# Swapping side chains on a nanobody against a tetratricopeptide repeat protein

The target is a tetratricopeptide repeat protein from Bacteroidota.

Target sequence: MPTEDYLLKYLEKLSRVIAAMLGFRDSGFPEDALKMADGTYRELLNVDLKELTVEPTEKFSETIRKANYSASILDLLVQLTYETANAFEQNRQSAEAHSFYRKTLELYRLLNEKDKTFSFEREMRIGEINEKLL

Starting nanobody, numbered sequentially along the chain: QVQLQESGGGLVQPGGSLRLSCAASGSIFSELVLGWYRQPPGKQREWVATILDDGSTFYADSVKGRFAISRDNAKNTVYLQMNDLKPEDTAVYYCNALEGRRPSWGQGTQVTVSS

A model of the two together, with the target as the first chain:
């Protein structure tokens, strides 16, 4: 299906642009990053960030599971959702950041179900996210 | 360390055009993610455009359709073509490079749009 190839190219590019906007330690651009993330979720999931923020993690998980994304797409969704959480945190929106960090952990759980290959990077980031949620 | 030098700023009338250039050194240019940011008078620096190492471009809504970012890997230079300039485009324009996640900034070049 051309749909997966489109999603791979789209998510990879957008995630890199969002990361670039957040890569400035003292003067990042979290508002611009959030606008781009909002557009990305509208296109992918037909929801905006405000709606997604308040959506329970269980419902989010069912939506992703029903879409039956490949491990490659799930990995990029993890990256997008993680960077969105970082953007909220950098923008001093702690409650929203925590919502997206929880969703990132759930995406990792779904990814680990599809891709059983051990990844040090994945495990390290899961640990970092759990620290943020304490 | 990536070192960046902007040029091409100046005074222009509304509706006019300018092309900004930014020369980079101290890194493998083809691997850099490059961008332009601007700081309007009395405001915080804001994002304008990004060009990825694969040539893909992204723009802020306020400049989309009027500005074009491009790169010339042979000359280690990133450009910002600014067309249909408006007074609200007045700002100091900064070139930015990311080597991985390590940012570097240029010194900035002033663009003033005034009749």
């Amino acid at each position: 299906m051309p749909t997966e190839d489109y999603l791979l190219k789209y998510l990879e590019k957008l995630s890199r642009v969002i990361a670039a906007m957040l890569g400035f330690r003292d003067s990042g651009f979290p508002e611009d990053a959030l606008k781009m993330a909002d557009g990305t979720y509208r296109e992918l999931l037909n929801v905006d960030l405000k709606e997604l923020t308040v959506e329970p993690t269980e419902k989010f998980s069912e939506t992703i599971r029903k879409a039956n994304y490949s491990a490659s797409i799930l990995d990029l969704l993890v990256q997008l959702t993680y960077e969105t959480a970082n953007a909220f945190e950098q923008n001093r929106q702690s409650a929203e950041a925590h919502s997206f960090y929880r969703k990132t952990l759930e995406l990792y759980r779904l990814l680990n179900e599809k891709d059983k290959t051990f990844s040090f990077e994945r495990e390290m980031r899961i640990g970092e996210i759990n620290e943020k949620l304490l | 360390q990536v070192q960046l030098q902007e040029s091409g700023g100046g005074l222009v009338q509304p509706g006019g055009s300018l092309r900004l250039s930014c020369a980079a050194s101290g890194s493998i240019f083809s691997e850099l993610v490059l961008g332009w940011y601007r700081q309007p008078p009395g405001k915080q620096r804001e994002w304008v455009a990004t060009i990825l190492d694969d040539g893909s471009t992204f723009y802020a809504d306020s400049v989309k359709g009027r500005f074009a970012i491009s790169r010339d890997n042979a000359k280690n230079t990133v450009y910002l073509q600014m067309n249909d300039l408006k007074p609200e485009d007045t700002a100091v324009y900064y070139c930015n490079a990311l080597e991985g996640r390590r940012p570097s900034w240029g010194q900035g070049t002033q663009v003033t749009v005034s009749s």

All structures and binding effects here were predicted by computer, not measured.

1. The T57D variant looked, in the prediction, like neither a better nor a worse binder than the starting design. Position 57 lies in the binder's CDR2 loop, where neither threonine nor aspartate made steady contact with the target. The added negative charge apparently had little to act on, and the starting design remained the running best.

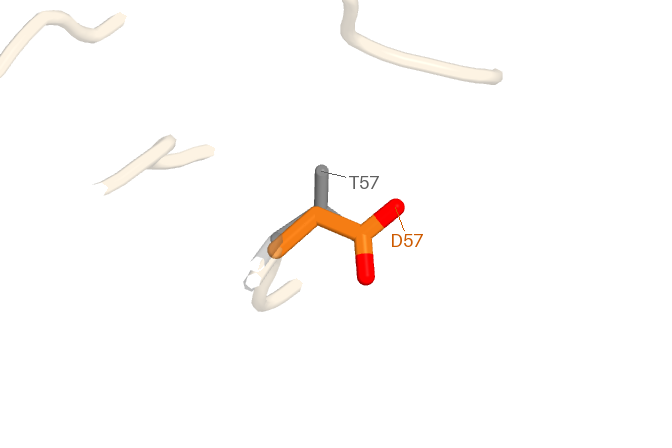
T57D has no target residue near enough to draw; in these close-ups the old side chain is gray, the new one orange and the target's residues blue. In every panel, a dashed line is a polar contact in that particular model; the text goes by what most predictions agree on, which may be fewer bonds.

2. Once E99L and P103R were introduced in CDR3, the nanobody became a weaker predicted binder. E99 had no regular partner, while P103 had rested against the target's F24. Trading a compact, rigid proline for a long, charged arginine may have disturbed that contact, but the variant could not be placed reliably on the target, and neither swap can be singled out.

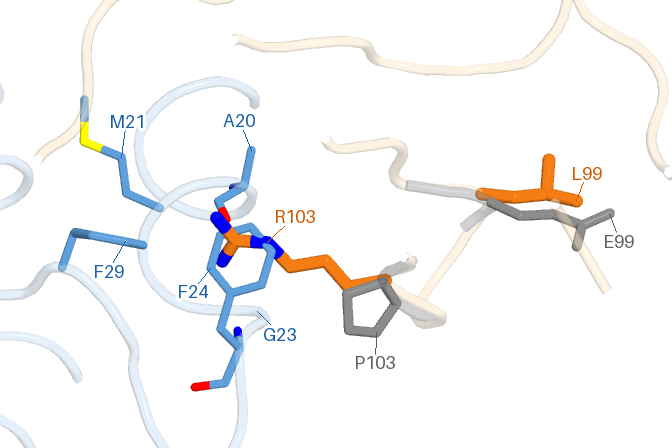
P103R and E99L laid onto the earlier pose, with target residues A20, M21, G23, F24 and F29.

3. With V33A swapped in, the binder ended up weaker in the model. V33, in CDR1, had only grazed the target's R16 and A20, and the alanine version found no dependable binding position. Such light contacts hardly explain the loss, though valine may have helped support the neighboring loops.

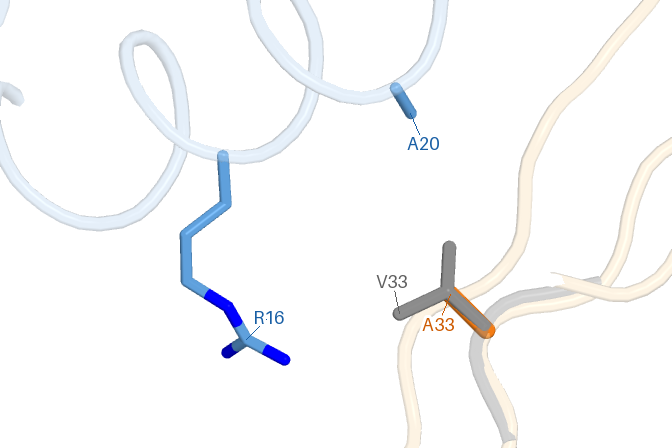
V33A laid onto the earlier pose, beside the target's R16 and A20.

4. The model suggested that D54Y and F58M together left affinity lower than before. In CDR2, D54 had brushed the target's K13, and F58 had lain against K13, L14 and V17. The pair removed a negative charge near a lysine and replaced a flat ring with a flexible chain. Either could have mattered, and the resulting complex was too uncertain to tell.

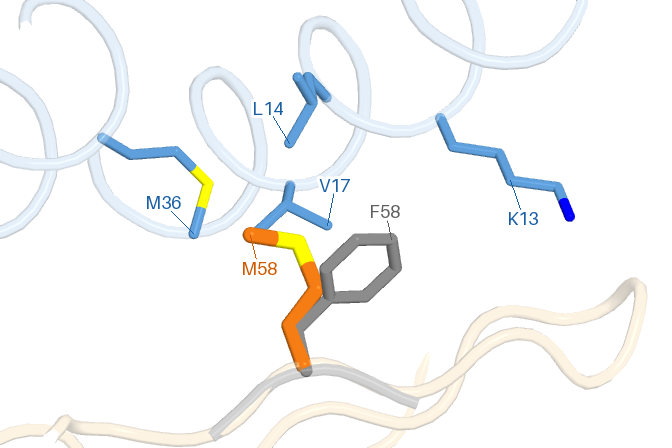
F58M laid onto the earlier pose, with target residues K13, L14, V17 and M36.

5. For the D53A variant, the predicted strength of binding shrank. The binder's D53, also in CDR2, had formed a salt bridge with the target's R16, a pairing of opposite charges that alanine cannot make. No clear binding arrangement emerged without it, which suggests that the bridge helped anchor the loop.

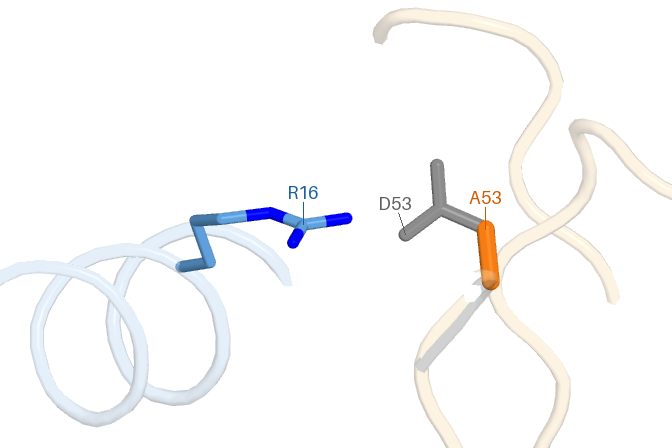
D53A laid onto the earlier pose, next to the target's R16.

6. The L98G variant looked like a better binder in the prediction and became the running best. L98, in CDR3, had packed against the target's A20, whereas glycine held no lasting contact. New packing appeared in CDR2, however: T50 and L52 reached the target's V17, and F58 reached its M36. Removing the leucine may have let the nanobody settle differently against this nonpolar patch.

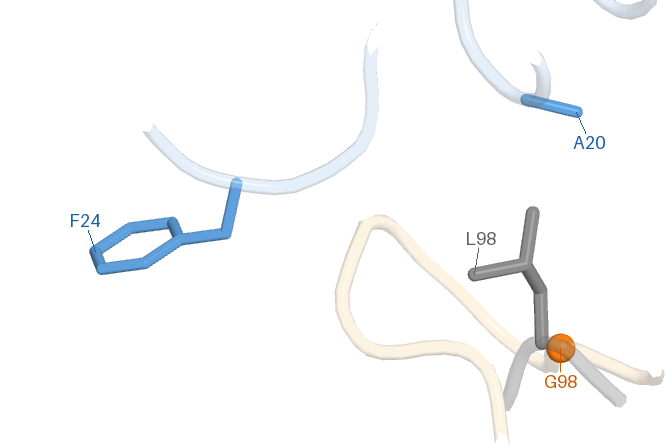
L98G with the target's A20 and F24.

7. Once T50L was introduced, the nanobody was expected to bind more weakly, so the swap was dropped. The binder's T50 had just come to rest on the target's V17. Leucine might seem a natural partner for valine, but it is larger than threonine and may not have fitted the space. The model gave no trustworthy placement to confirm this.

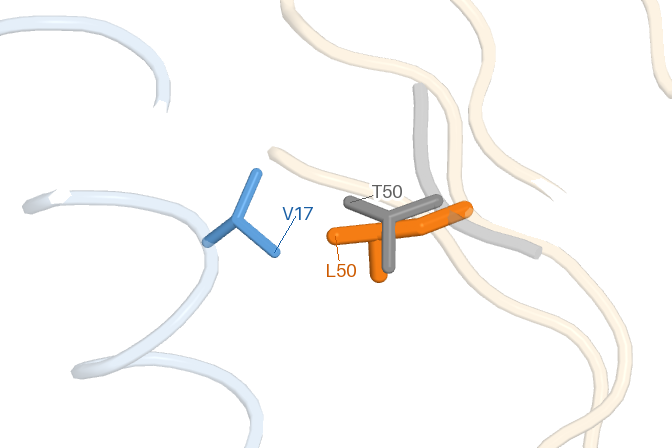
T50L beside the target's V17.

8. Swapping in F58E made the binder stronger in the model, and this variant became the running best. F58 had packed on the target's L14, V17 and M36. Glutamate kept all of those contacts and added both packing and a salt bridge with K13. Elsewhere in the binder, L52 gained contact with the target's R16, while D54 lost its salt bridge to K13 and S56 its hydrogen bond to the same lysine. Glutamate probably suited the spot because its carbon stem could lie along nonpolar residues while its charged tip met the lysine.

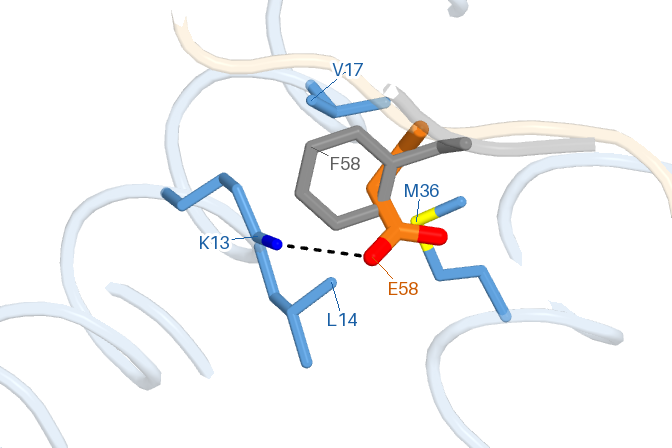
F58E with target residues K13, L14, V17 and M36.

9. The model suggested that T57D and G98L together left affinity far higher than before, and both were carried forward. Position 57 hydrogen-bonded to the target's K13 through its backbone before and after the swap. The restored L98 packed on the target's A20 again. Nearby in CDR3, R101 gained packing on the target's A19 and a hydrogen bond to the backbone of G23, while the binder's E58 stopped packing on K13 but kept its salt bridge. Neither swap can take the credit alone. T57D had earlier been neutral, and removing L98 had helped, so their effects seem to have depended on the surrounding residues, which now included E58.

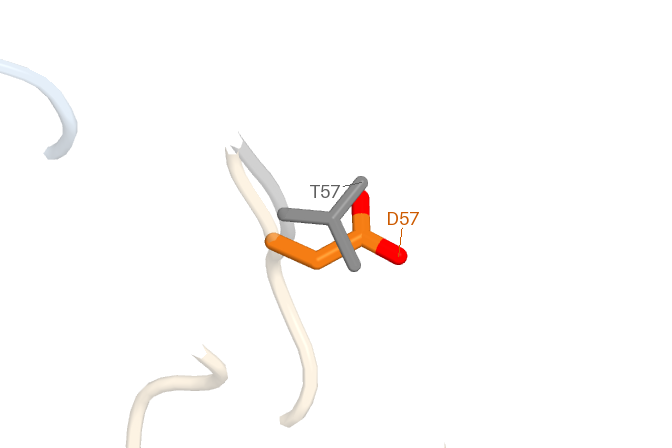
T57D, with no target residue close enough to be drawn.

10. For the E58Y variant, the computed strength of binding shrank sharply. The binder's E58 had combined a salt bridge to the target's K13 with packing on L14 and V17, and the tyrosine version had no convincing fit. A ring had been tolerated here when the residue was phenylalanine, so the lost charge is a likelier cause than the ring itself, although tyrosine's extra hydroxyl may also have been awkward.

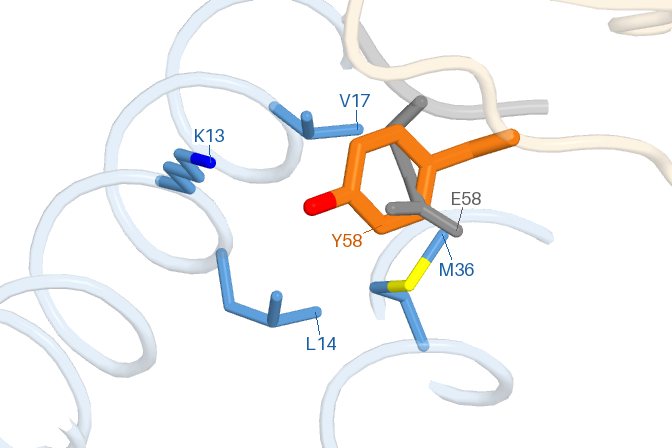
E58Y with target residues K13, L14, V17 and M36.

11. The V33D variant looked like a worse binder than the running best in the prediction. Where the binder's valine had just skimmed the target's R16 and A20, aspartate formed a salt bridge with R16, so the contacts alone do not explain the decline. That arginine already had a partner in the binder's D53, and a second acid may not have repaid the cost of shedding water. Since alanine had also fared worse, valine's branched, nonpolar shape may have been what mattered.

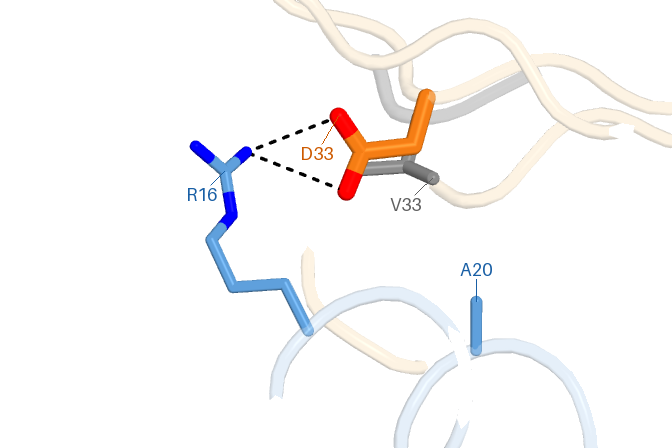
V33D beside the target's R16 and A20.

12. Once R101W was introduced, the nanobody became a far weaker predicted binder. R101 had tied CDR3 to the target through packing on A19, a hydrogen bond to the G23 backbone, a backbone-to-backbone hydrogen bond with F24 and a salt bridge with E83. Tryptophan is bulky and uncharged, and it presumably could not reproduce that network. The model could not settle on a complex.

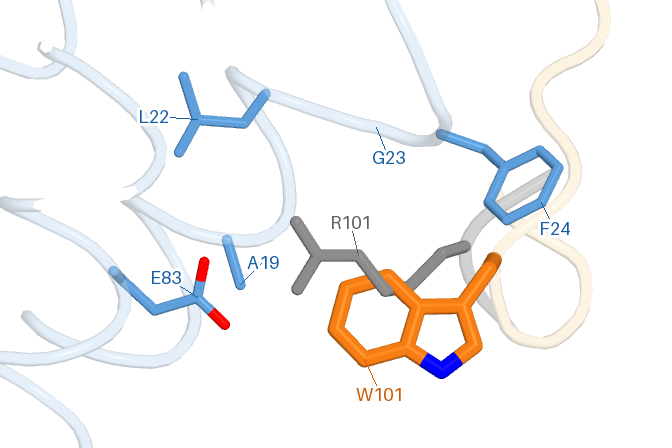
R101W laid onto the earlier pose, with target residues A19, L22, G23, F24 and E83.

13. With D57R and P103Y swapped in, the binder ended up much weaker in the model, and its position on the target was uncertain. D57 had made a backbone hydrogen bond to the target's K13, and P103 had lightly touched the target's F24 and S27. Arginine brought a positive charge toward a lysine, while tyrosine added bulk and removed proline's constraint on CDR3. Either could have hurt, but they were not tried separately.

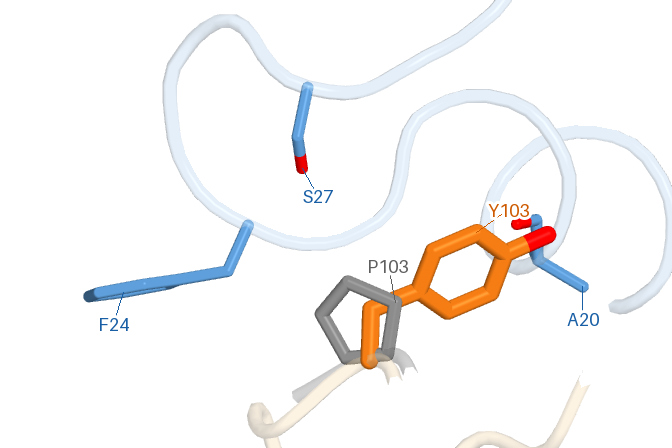
P103Y laid onto the earlier pose, with the target's A20, F24 and S27.

14. The model suggested that R101P left affinity lower than before. Proline lost arginine's links to the target's A19, F24 and E83, and kept only a glancing contact with G23. The binder's Y37, N96 and P103 picked up packing on the target's F24, but this apparently did not make up for the salt bridge and hydrogen bonds. As with tryptophan, the result pointed to arginine's reach and charge.

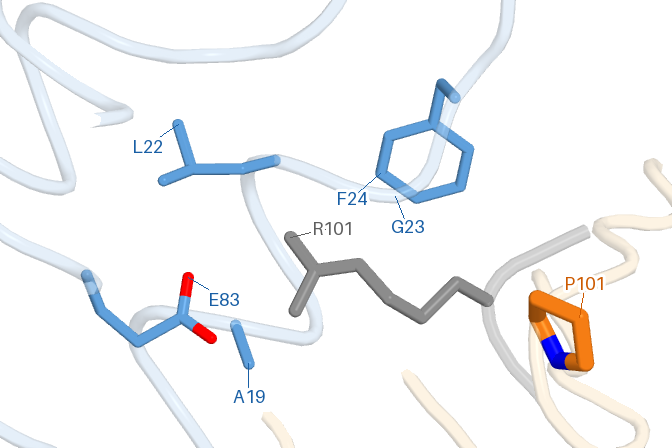
R101P with target residues A19, L22, G23, F24 and E83.

15. For the variant combining E58F and R101G, the predicted strength of binding fell steeply, and no credible complex emerged. The swaps removed the charge that E58 had paired with the target's K13 and the side chain that R101 had extended to A19, G23 and E83. Their shares cannot be separated, but the loss agreed with the single swaps away from E58 and R101.

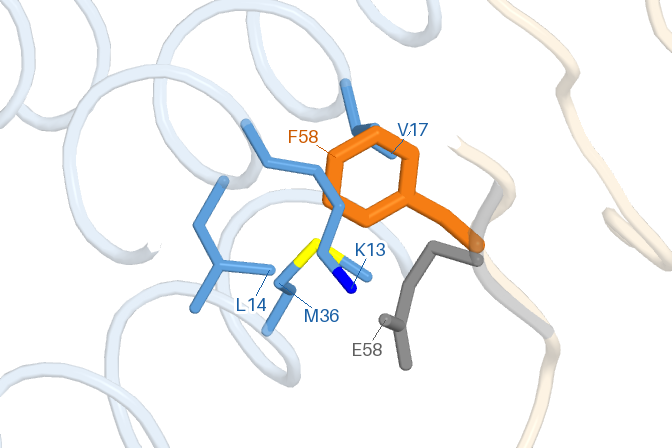
E58F laid onto the earlier pose, with target residues K13, L14, V17 and M36.

The best design overall was variant 9. With leucine back at position 98, it differed from the start only by T57D and F58E, yet it was predicted to bind far better, with a confidently modelled interface.

Final sequence: QVQLQESGGGLVQPGGSLRLSCAASGSIFSELVLGWYRQPPGKQREWVATILDDGSDEYADSVKGRFAISRDNAKNTVYLQMNDLKPEDTAVYYCNALEGRRPSWGQGTQVTVSS

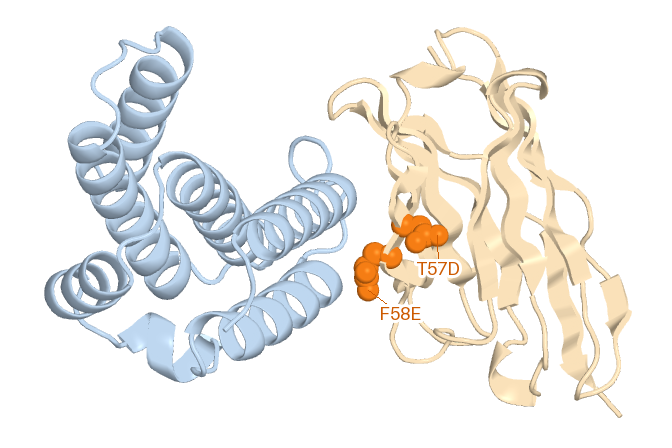
The final complex, with the target in pale blue, the binder in pale orange and the side chains that differ from the start as orange spheres.

For this target, the predictions favor a nonpolar core with well-placed charges around it. The binder's W47 covers the target's V17, M21, D32 and M36, and its Y37, R45 and W105 pack on the target's F29, though none of these framework positions was varied. The binder's T50 and L52 meet the target's V17, and its L98 meets A20. The charges that appear to matter are the binder's D53 against the target's R16, E58 against K13, and R101 against E83, with that arginine also holding the target's loop at G23 and F24. Aspartate at binder position 57 and leucine at 98 are favored as a pair alongside E58.

The predictions argue against removing those salt bridges, enlarging the binder's T50 to leucine, or replacing its V33 with alanine or aspartate. Large residues at binder position 103 also fared poorly, though only in combination with other swaps. An extra contact was no guarantee of better predicted binding, and a swap's value could change with the rest of the design.